# Nanobody designs against an Aeromicrobium DUF2384 domain-containing protein

Target sequence: MTDPTEKWRQAFRDLQARLLESGVLDLETLRSQRRDPNTAATADWARTQGSAVLVLADAAGPVYPTFQFTDTGDLRPELAPHVAVLQDAGLSPWLVWAWLTEPVALLSGDVPEQIMVTNPRRAGRAVRRYADRYRVGG

Starting nanobody, numbered sequentially rather than by an antibody scheme: EVQLVESGGGLVQAGGSLRLFCAASGFTLSTYSVAWLRQAPGKRREWVALIYSSGNTRYADSVKDRFTISRDNAKNTVSLQMNSLKPEDTAIYFCARYRSSTNRLWGQGTQVTVSS

Here is the predicted structure of the unmutated complex.
Amino acid sequence: MTDPTEKWRQAFRDLQARLLESGVLDLETLRSQRRDPNTAATADWARTQGSAVLVLADAAGPVYPTFQFTDTGDLRPELAPHVAVLQDAGLSPWLVWAWLTEPVALLSGDVPEQIMVTNPRRAGRAVRRYADRYRVGG
Amino acid sequence: EVQLVESGGGLVQAGGSLRLFCAASGFTLSTYSVAWLRQAPGKRREWVALIYSSGNTRYADSVKDRFTISRDNAKNTVSLQMNSLKPEDTAIYFCARYRSSTNRLWGQGTQVTVSS
Repeated sequence: MTDPTEKWRQAFRDLQARLLESGVLDLETLRSQRRDPNTAATADWARTQGSAVLVLADAAGPVYPTFQFTDTGDLRPELAPHVAVLQDAGLSPWLVWAWLTEPVALLSGDVPEQIMVTNPRRAGRAVRRYADRYRVGG
Repeated sequence: EVQLVESGGGLVQAGGSLRLFCAASGFTLSTYSVAWLRQAPGKRREWVALIYSSGNTRYADSVKDRFTISRDNAKNTVSLQMNSLKPEDTAIYFCARYRSSTNRLWGQGTQVTVSS
């Protein structure tokens, strides 16, 4: 008795579970990695990053996928502008996370966040193409 | 030198309970997000439960209300209490801690087998 809407909801929950496997930080964990004096400082820093930082709403407050950070809790400079492009185009944080961290057809099955290191021009074109497609048809 | 070691796995009948432990050596676990993951034969690894540095928790729908993740900072461990076990819970269970895109640590895993 699975209607199409419920099947889509289940697929989305399955996607979320796959993404969470790769790790997520809460505000206190990010504070500690960044060595900020308190969580208010970390929150202020995240606010100044604007759409360049990927944030999910959680019952316990904001949470941050780990793939976007260096070991010191700074945003990866090769990635952050593209996160901004995707979020400014209106993609939800879960979709931005999924597209950046899983194989995509626009890159012949390569993973965008990995290709940003090895082939930044190709990755940048794919990001803009996907953002444009989303604006037009969602 | 830095490692995570899982323990507490075993064979248990359906409806039973088991408690897994994840012990860290070479670093302080309390400042990390820590997850329990599991992998059944022939399936992809899946996320089961997560505990943040704050102590807040999150669970996969399939284990919610049956499993409890907790942290013991004095022992430098994270544990997973698993109640009302089902055959579908049979898997190798791993703990993982996260820092960045390239800095993730897993243990070797502990086998949980739930017989019907």

All structures and shifts in binding described here are computed, and none has been confirmed by experiment.

## CDR3 and CDR2 contacts

Design 1 changes binder tyrosine 98 to leucine. Tyr98 lies against target Glu21, Ser22 and Gly23 and hydrogen-bonds to the Glu21 backbone and to target Gln33. The modelled interface deteriorates sharply. Of these partners leucine keeps only Gly23, probably because it lacks the ring's reach and hydroxyl.

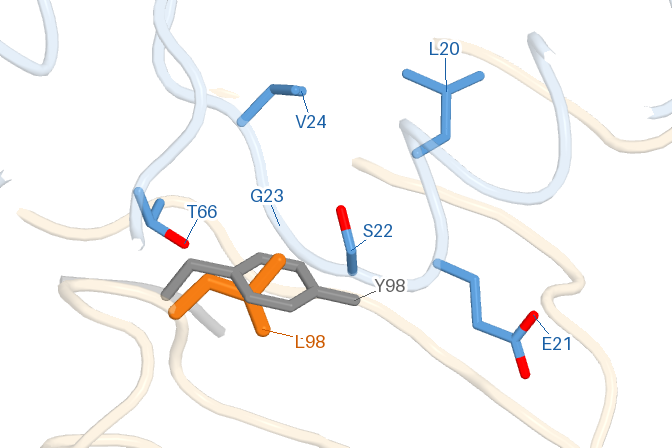
Tyrosine 98 to leucine near target Glu21, Ser22 and Gly23, with the old side chain gray, the new one orange and target residues blue. In every panel, a dashed line is a polar contact in that particular model; only those that persist from model to model count as bonds in the text.

Design 2 combines tyrosine 52 to lysine with serine 100 to arginine. Tyr52 covers target Val24, Leu25, Asp26 and Val63, while Ser100 touches target Thr70 and hydrogen-bonds to Asp71. Predicted affinity is much lower. The binder cannot be placed reliably. Lysine may suit the largely nonpolar patch poorly, but neither change is isolated.

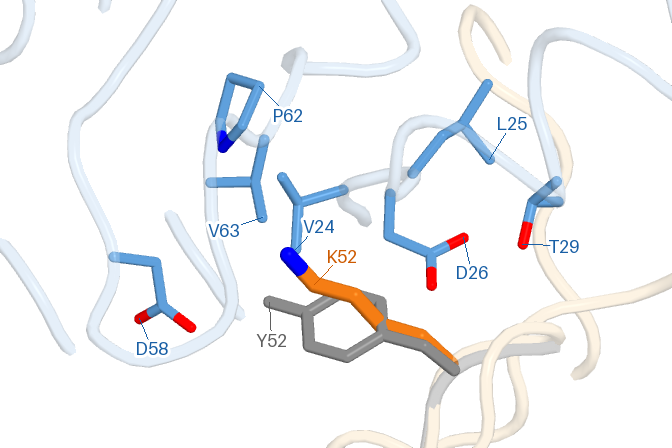
Tyrosine 52 to lysine, overlaid on the earlier pose, near target Val24, Leu25, Asp26 and Val63.

Design 3 changes serine 101 to asparagine and asparagine 103 to glycine. Ser101 pairs its backbone with those of target Thr66 and Phe69 and touches Phe67 and Arg76; Asn103 hydrogen-bonds to target Asp71. The design ranks higher and becomes the running best. Asn101 keeps the same partners and Gly103 only grazes Asp71, so the contacts do not explain the gain or show which change supplies it.

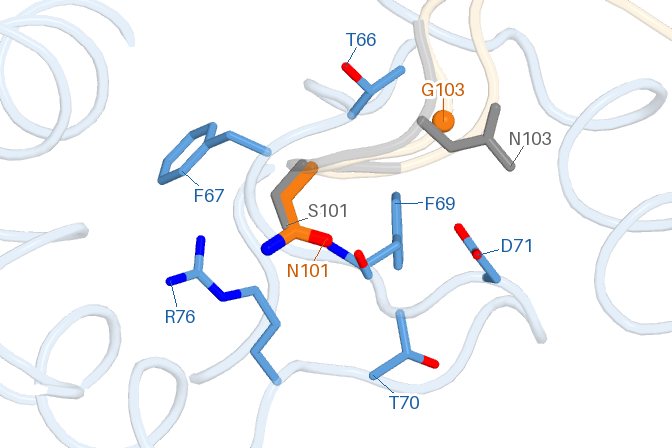
Serine 101 to asparagine and asparagine 103 to glycine near target Thr66, Phe67, Phe69 and Asp71.

## Around target Thr29 and Asp71

Design 4 pairs tyrosine 52 to phenylalanine with serine 53 to tyrosine. Tyr52 occupies the target's Val24 patch, and Ser53 rests against target Thr29, bonding to it through its own backbone. The pair is predicted to be strongly deleterious. Phe52 lacks the Val63 contact, Tyr53 extends to target Ser32, and binder Trp47 leaves target Glu21. The added bulk at 53 may shift the binder.

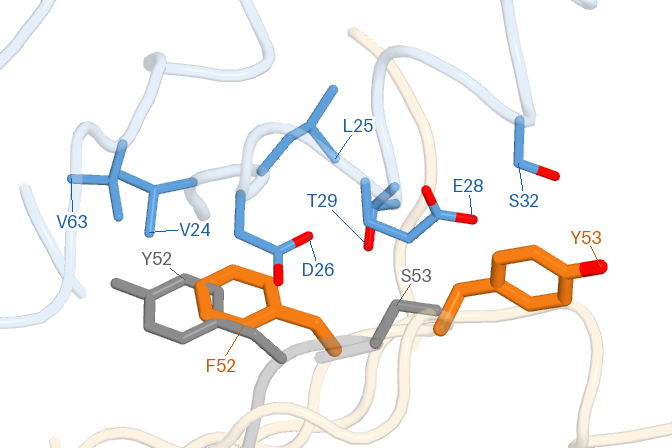
Tyrosine 52 to phenylalanine and serine 53 to tyrosine near target Val24, Thr29 and Ser32.

Design 5 changes threonine 102 to tyrosine, where the threonine only brushes target Asp71. It ranks far lower. No dependable pose emerges, so the cause is uncertain, although a large ring might distort this part of CDR3.

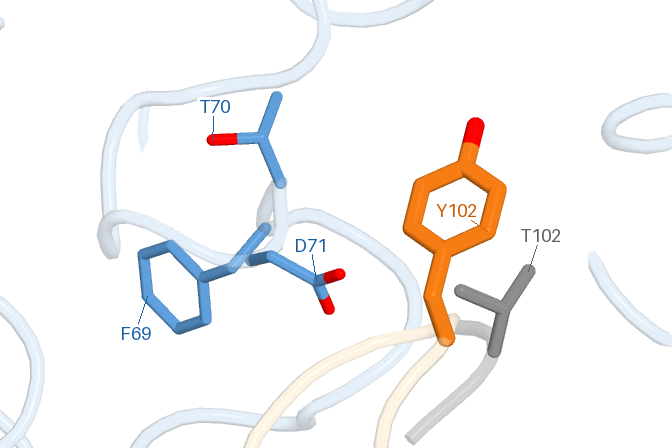
Threonine 102 to tyrosine near target Phe69, Thr70 and Asp71.

Design 6 introduces serine 53 to glycine and serine 54 to proline. These serines hydrogen-bond to target Thr29 and Asp26, respectively. The pair is predicted to impair binding severely. The binder's placement is uncertain; both hydroxyls are gone, and either new residue could reshape the CDR2 turn.

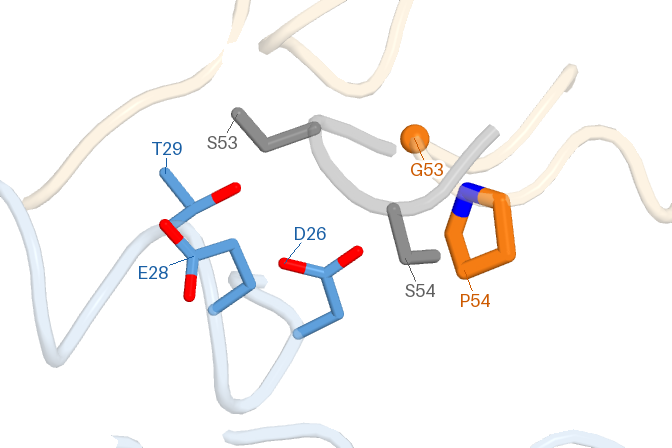
Serine 53 to glycine and serine 54 to proline near target Asp26, Glu28 and Thr29.

Design 7 changes arginine 99 to threonine and serine 100 to lysine. Both original residues hydrogen-bond to target Asp71, with Arg99 also touching target Gln33 and Ser100 touching Thr70. Predicted affinity is far lower. The model offers no trustworthy arrangement. Losing the arginine or crowding position 100 could each be responsible.

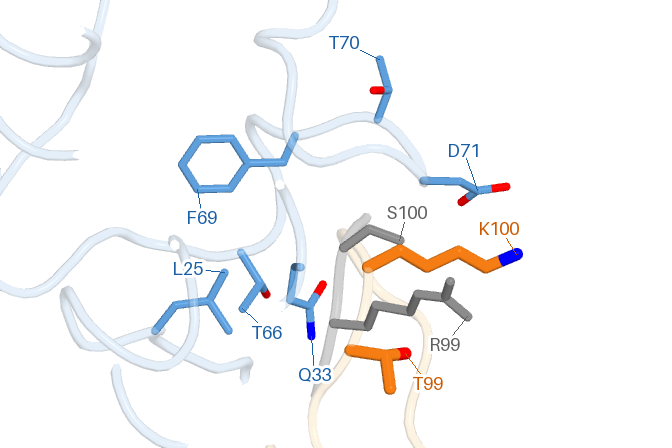
Arginine 99 to threonine and serine 100 to lysine near target Gln33, Thr70 and Asp71.

In design 8, the only change is serine 53 to histidine, beside target Thr29. The modelled interface deteriorates markedly. His53 keeps the backbone bond and reaches target Glu28, but binder Ser33 trades its bond to target Val24 for one to Thr29, and Tyr98 no longer rests on target Glu21. A ring here seems to displace other contacts.

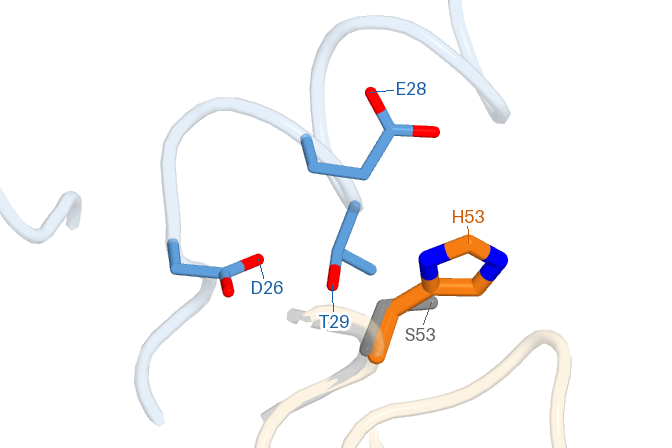
Serine 53 to histidine near target Asp26, Glu28 and Thr29.

Design 9 changes serine 100 to glycine, removing the side chain that meets target Thr70 and Asp71. This is predicted to be neutral and is not retained. Gly100 forms a backbone hydrogen bond to target Thr66, and the binder's Tyr98 backbone bonds to target Gln33, which may offset the loss.

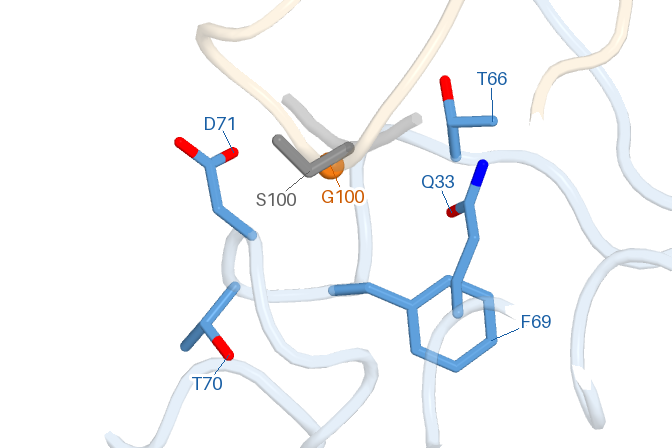
Serine 100 to glycine near target Thr66, Thr70 and Asp71.

## CDR1 and the CDR2 loop

Design 10 changes serine 54 to arginine, at the hydrogen bond to target Asp26. It ranks about level, leaving the running best in place. Arg54 lies against target Glu28 instead. Binder Ser53 loses target Thr29 while binder Thr31 gains it, and Tyr52 shifts from target Leu25 toward Asp58 and Ala60. These exchanges appear to cancel.

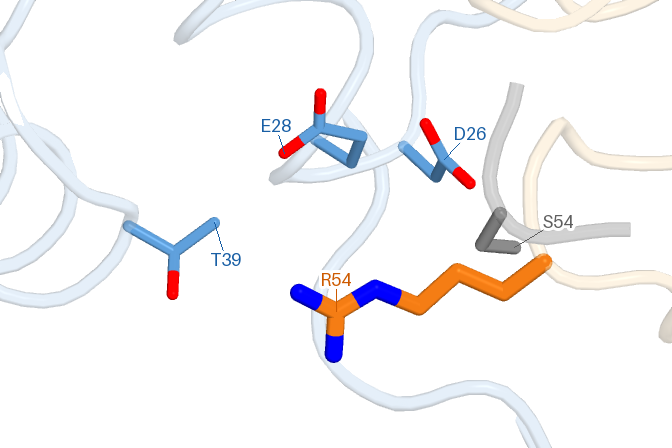
Serine 54 to arginine near target Asp26 and Glu28.

Design 11 changes threonine 31 to aspartate in CDR1, where the threonine has only marginal contact with target Thr29 and Ser32. The modelled interface improves, and Asp31 is carried forward. It hydrogen-bonds to Ser32, its backbone bonds to target Ser32 and Gln33, and binder Ser53 now meets target Glu28. A short hydrogen-bond acceptor plausibly secures this loose edge against the target helix.

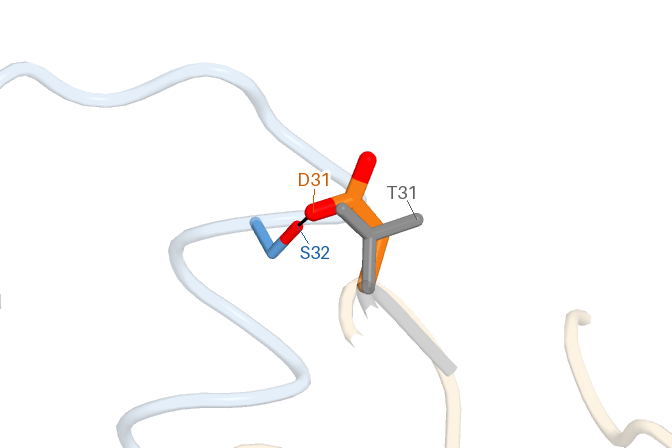
Threonine 31 to aspartate beside target Ser32.

Design 12 changes binder arginine 58 to serine. The arginine touches target Leu20 and forms a salt bridge with target Asp58. Predicted affinity is much lower. The complex cannot be modelled with confidence, which suggests a need for the charge or reach that serine lacks.

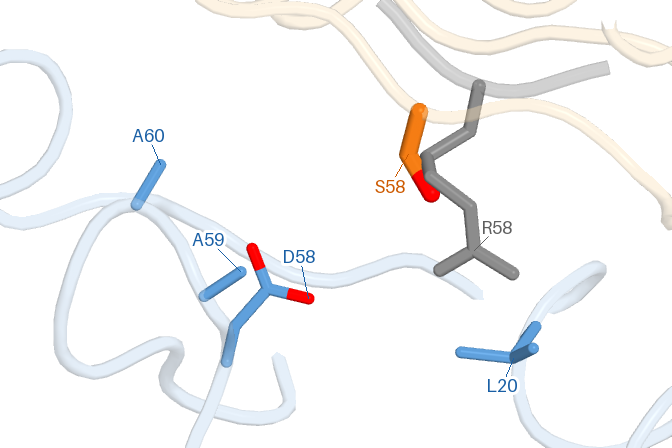
Arginine 58 to serine near target Leu20, Asp58 and Ala60.

Design 13 changes serine 54 to lysine. Ser54 now touches target Glu28 as well as bonding to Asp26. The change is predicted to be strongly deleterious. No reliable pose is found. Since arginine was tolerated before Asp31 was introduced, length or positive charge alone cannot explain this result.

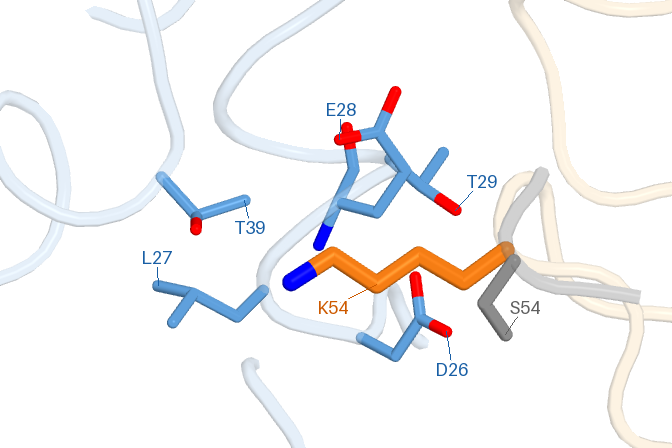
Serine 54 to lysine, overlaid on the earlier pose, near target Asp26 and Glu28.

## The Val24 patch, Thr29 and the Phe67 region

Design 14 changes tyrosine 52 to tryptophan, where the ring currently contacts target Val24, Leu25 and Asp26. Predicted affinity is essentially unchanged, so tyrosine stays. Trp52 adds target Ala60 and Val63 and a hydrogen bond to the Val24 backbone. The patch appears to accommodate a larger ring without rewarding it.

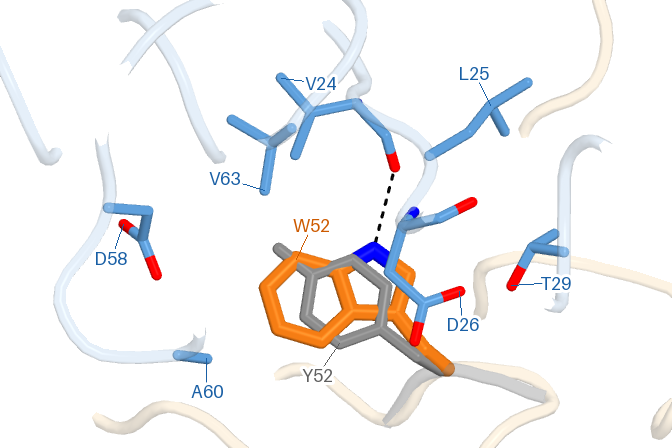
Tryptophan in place of tyrosine 52 near target Val24, Ala60 and Val63.

Design 15 changes serine 53 to glutamine. Ser53 sits against target Glu28 and Thr29, bonding to Thr29 through both backbone and side chain. The design ranks far lower. Gln53 keeps similar contacts, but binder Asp31 loses its side-chain bond to target Ser32, and binder Arg44 approaches the like-charged target Arg18. Despite a salt bridge gained between binder Arg45 and target Glu21, a larger residue again seems to disturb the fit.

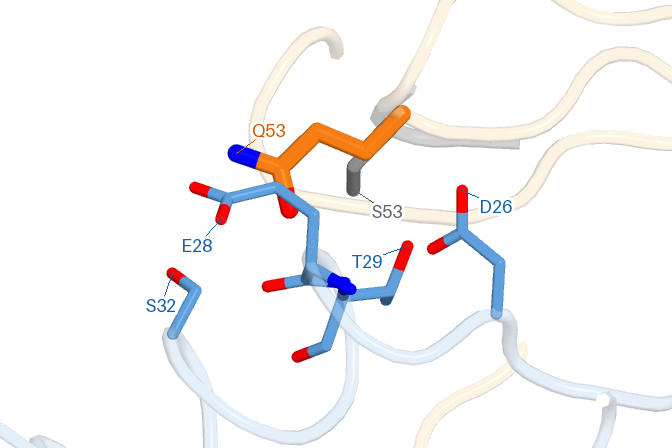
Serine 53 to glutamine near target Glu28, Thr29 and Ser32.

Design 16 changes tyrosine 52 to phenylalanine alone, removing the hydroxyl from the ring over target Val24, Leu25 and Asp26. This is predicted to improve binding and gives a new running best. Phe52 keeps those partners and regains target Val63, perhaps because a compact, nonpolar ring settles better here. The result points to Tyr53 as the liability in design 4, although that design also lacked Asp31.

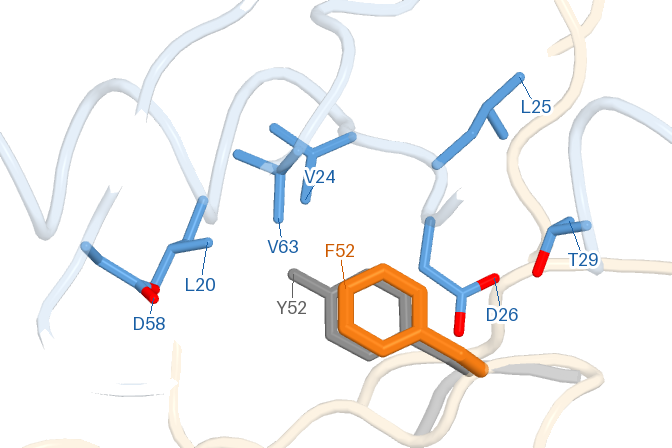
Tyrosine 52 to phenylalanine near target Val24, Leu25, Asp26 and Val63.

Design 17 changes asparagine 101 to tyrosine. Asn101 pairs with the backbone of target Thr66 and Phe69 and touches Phe67 and Arg76. The change is predicted to be neutral and is not kept. Tyr101 preserves these contacts and adds target Thr70, and binder Thr102 bonds to target Asp71, but Asp31 loses its backbone bonds. Position 101 probably tolerates variety because its hydrogen bonds use the main chain.

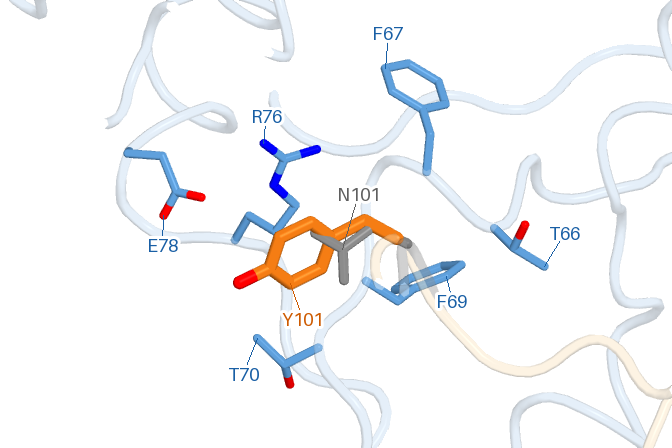
Asparagine 101 to tyrosine near target Phe67, Thr70 and Arg76.

## The complete interface

Design 16 is the best overall and ranks far higher than the start, carrying Asp31, Phe52, Asn101 and Gly103.

Final sequence: EVQLVESGGGLVQAGGSLRLFCAASGFTLSDYSVAWLRQAPGKRREWVALIFSSGNTRYADSVKDRFTISRDNAKNTVSLQMNSLKPEDTAIYFCARYRSNTGRLWGQGTQVTVSS

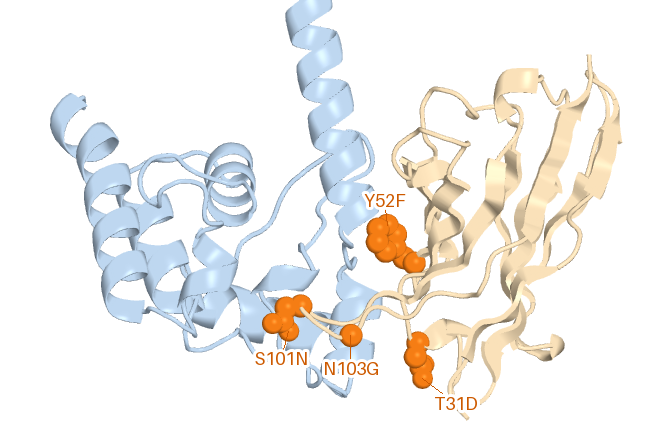
The final complex, with the target pale blue, the binder pale orange and side chains that differ from the start as orange spheres.

The predictions favor aromatic residues at binder positions 52 and 98: phenylalanine over target Val24, Leu25 and Val63, and tyrosine along target Glu21 to Gly23. They also favor arginine at 58 opposite target Asp58, aspartate at 31 beside target Ser32, and a small serine at 53 against target Thr29. In CDR3, the best model has Arg99 and Ser100 bonded to target Asp71 and the backbone of 101 paired with target Thr66 and Phe69. Glycine is tolerated at 100, and Asn101 with Gly103 is favored as a pair.

The predictions argue against larger residues at 53, leucine at 98, serine at 58, lysine at 54 and tyrosine at 102. Lysine at 52, proline at 54, threonine at 99 and long basic residues at 100 also warrant caution, although each appears only alongside another change.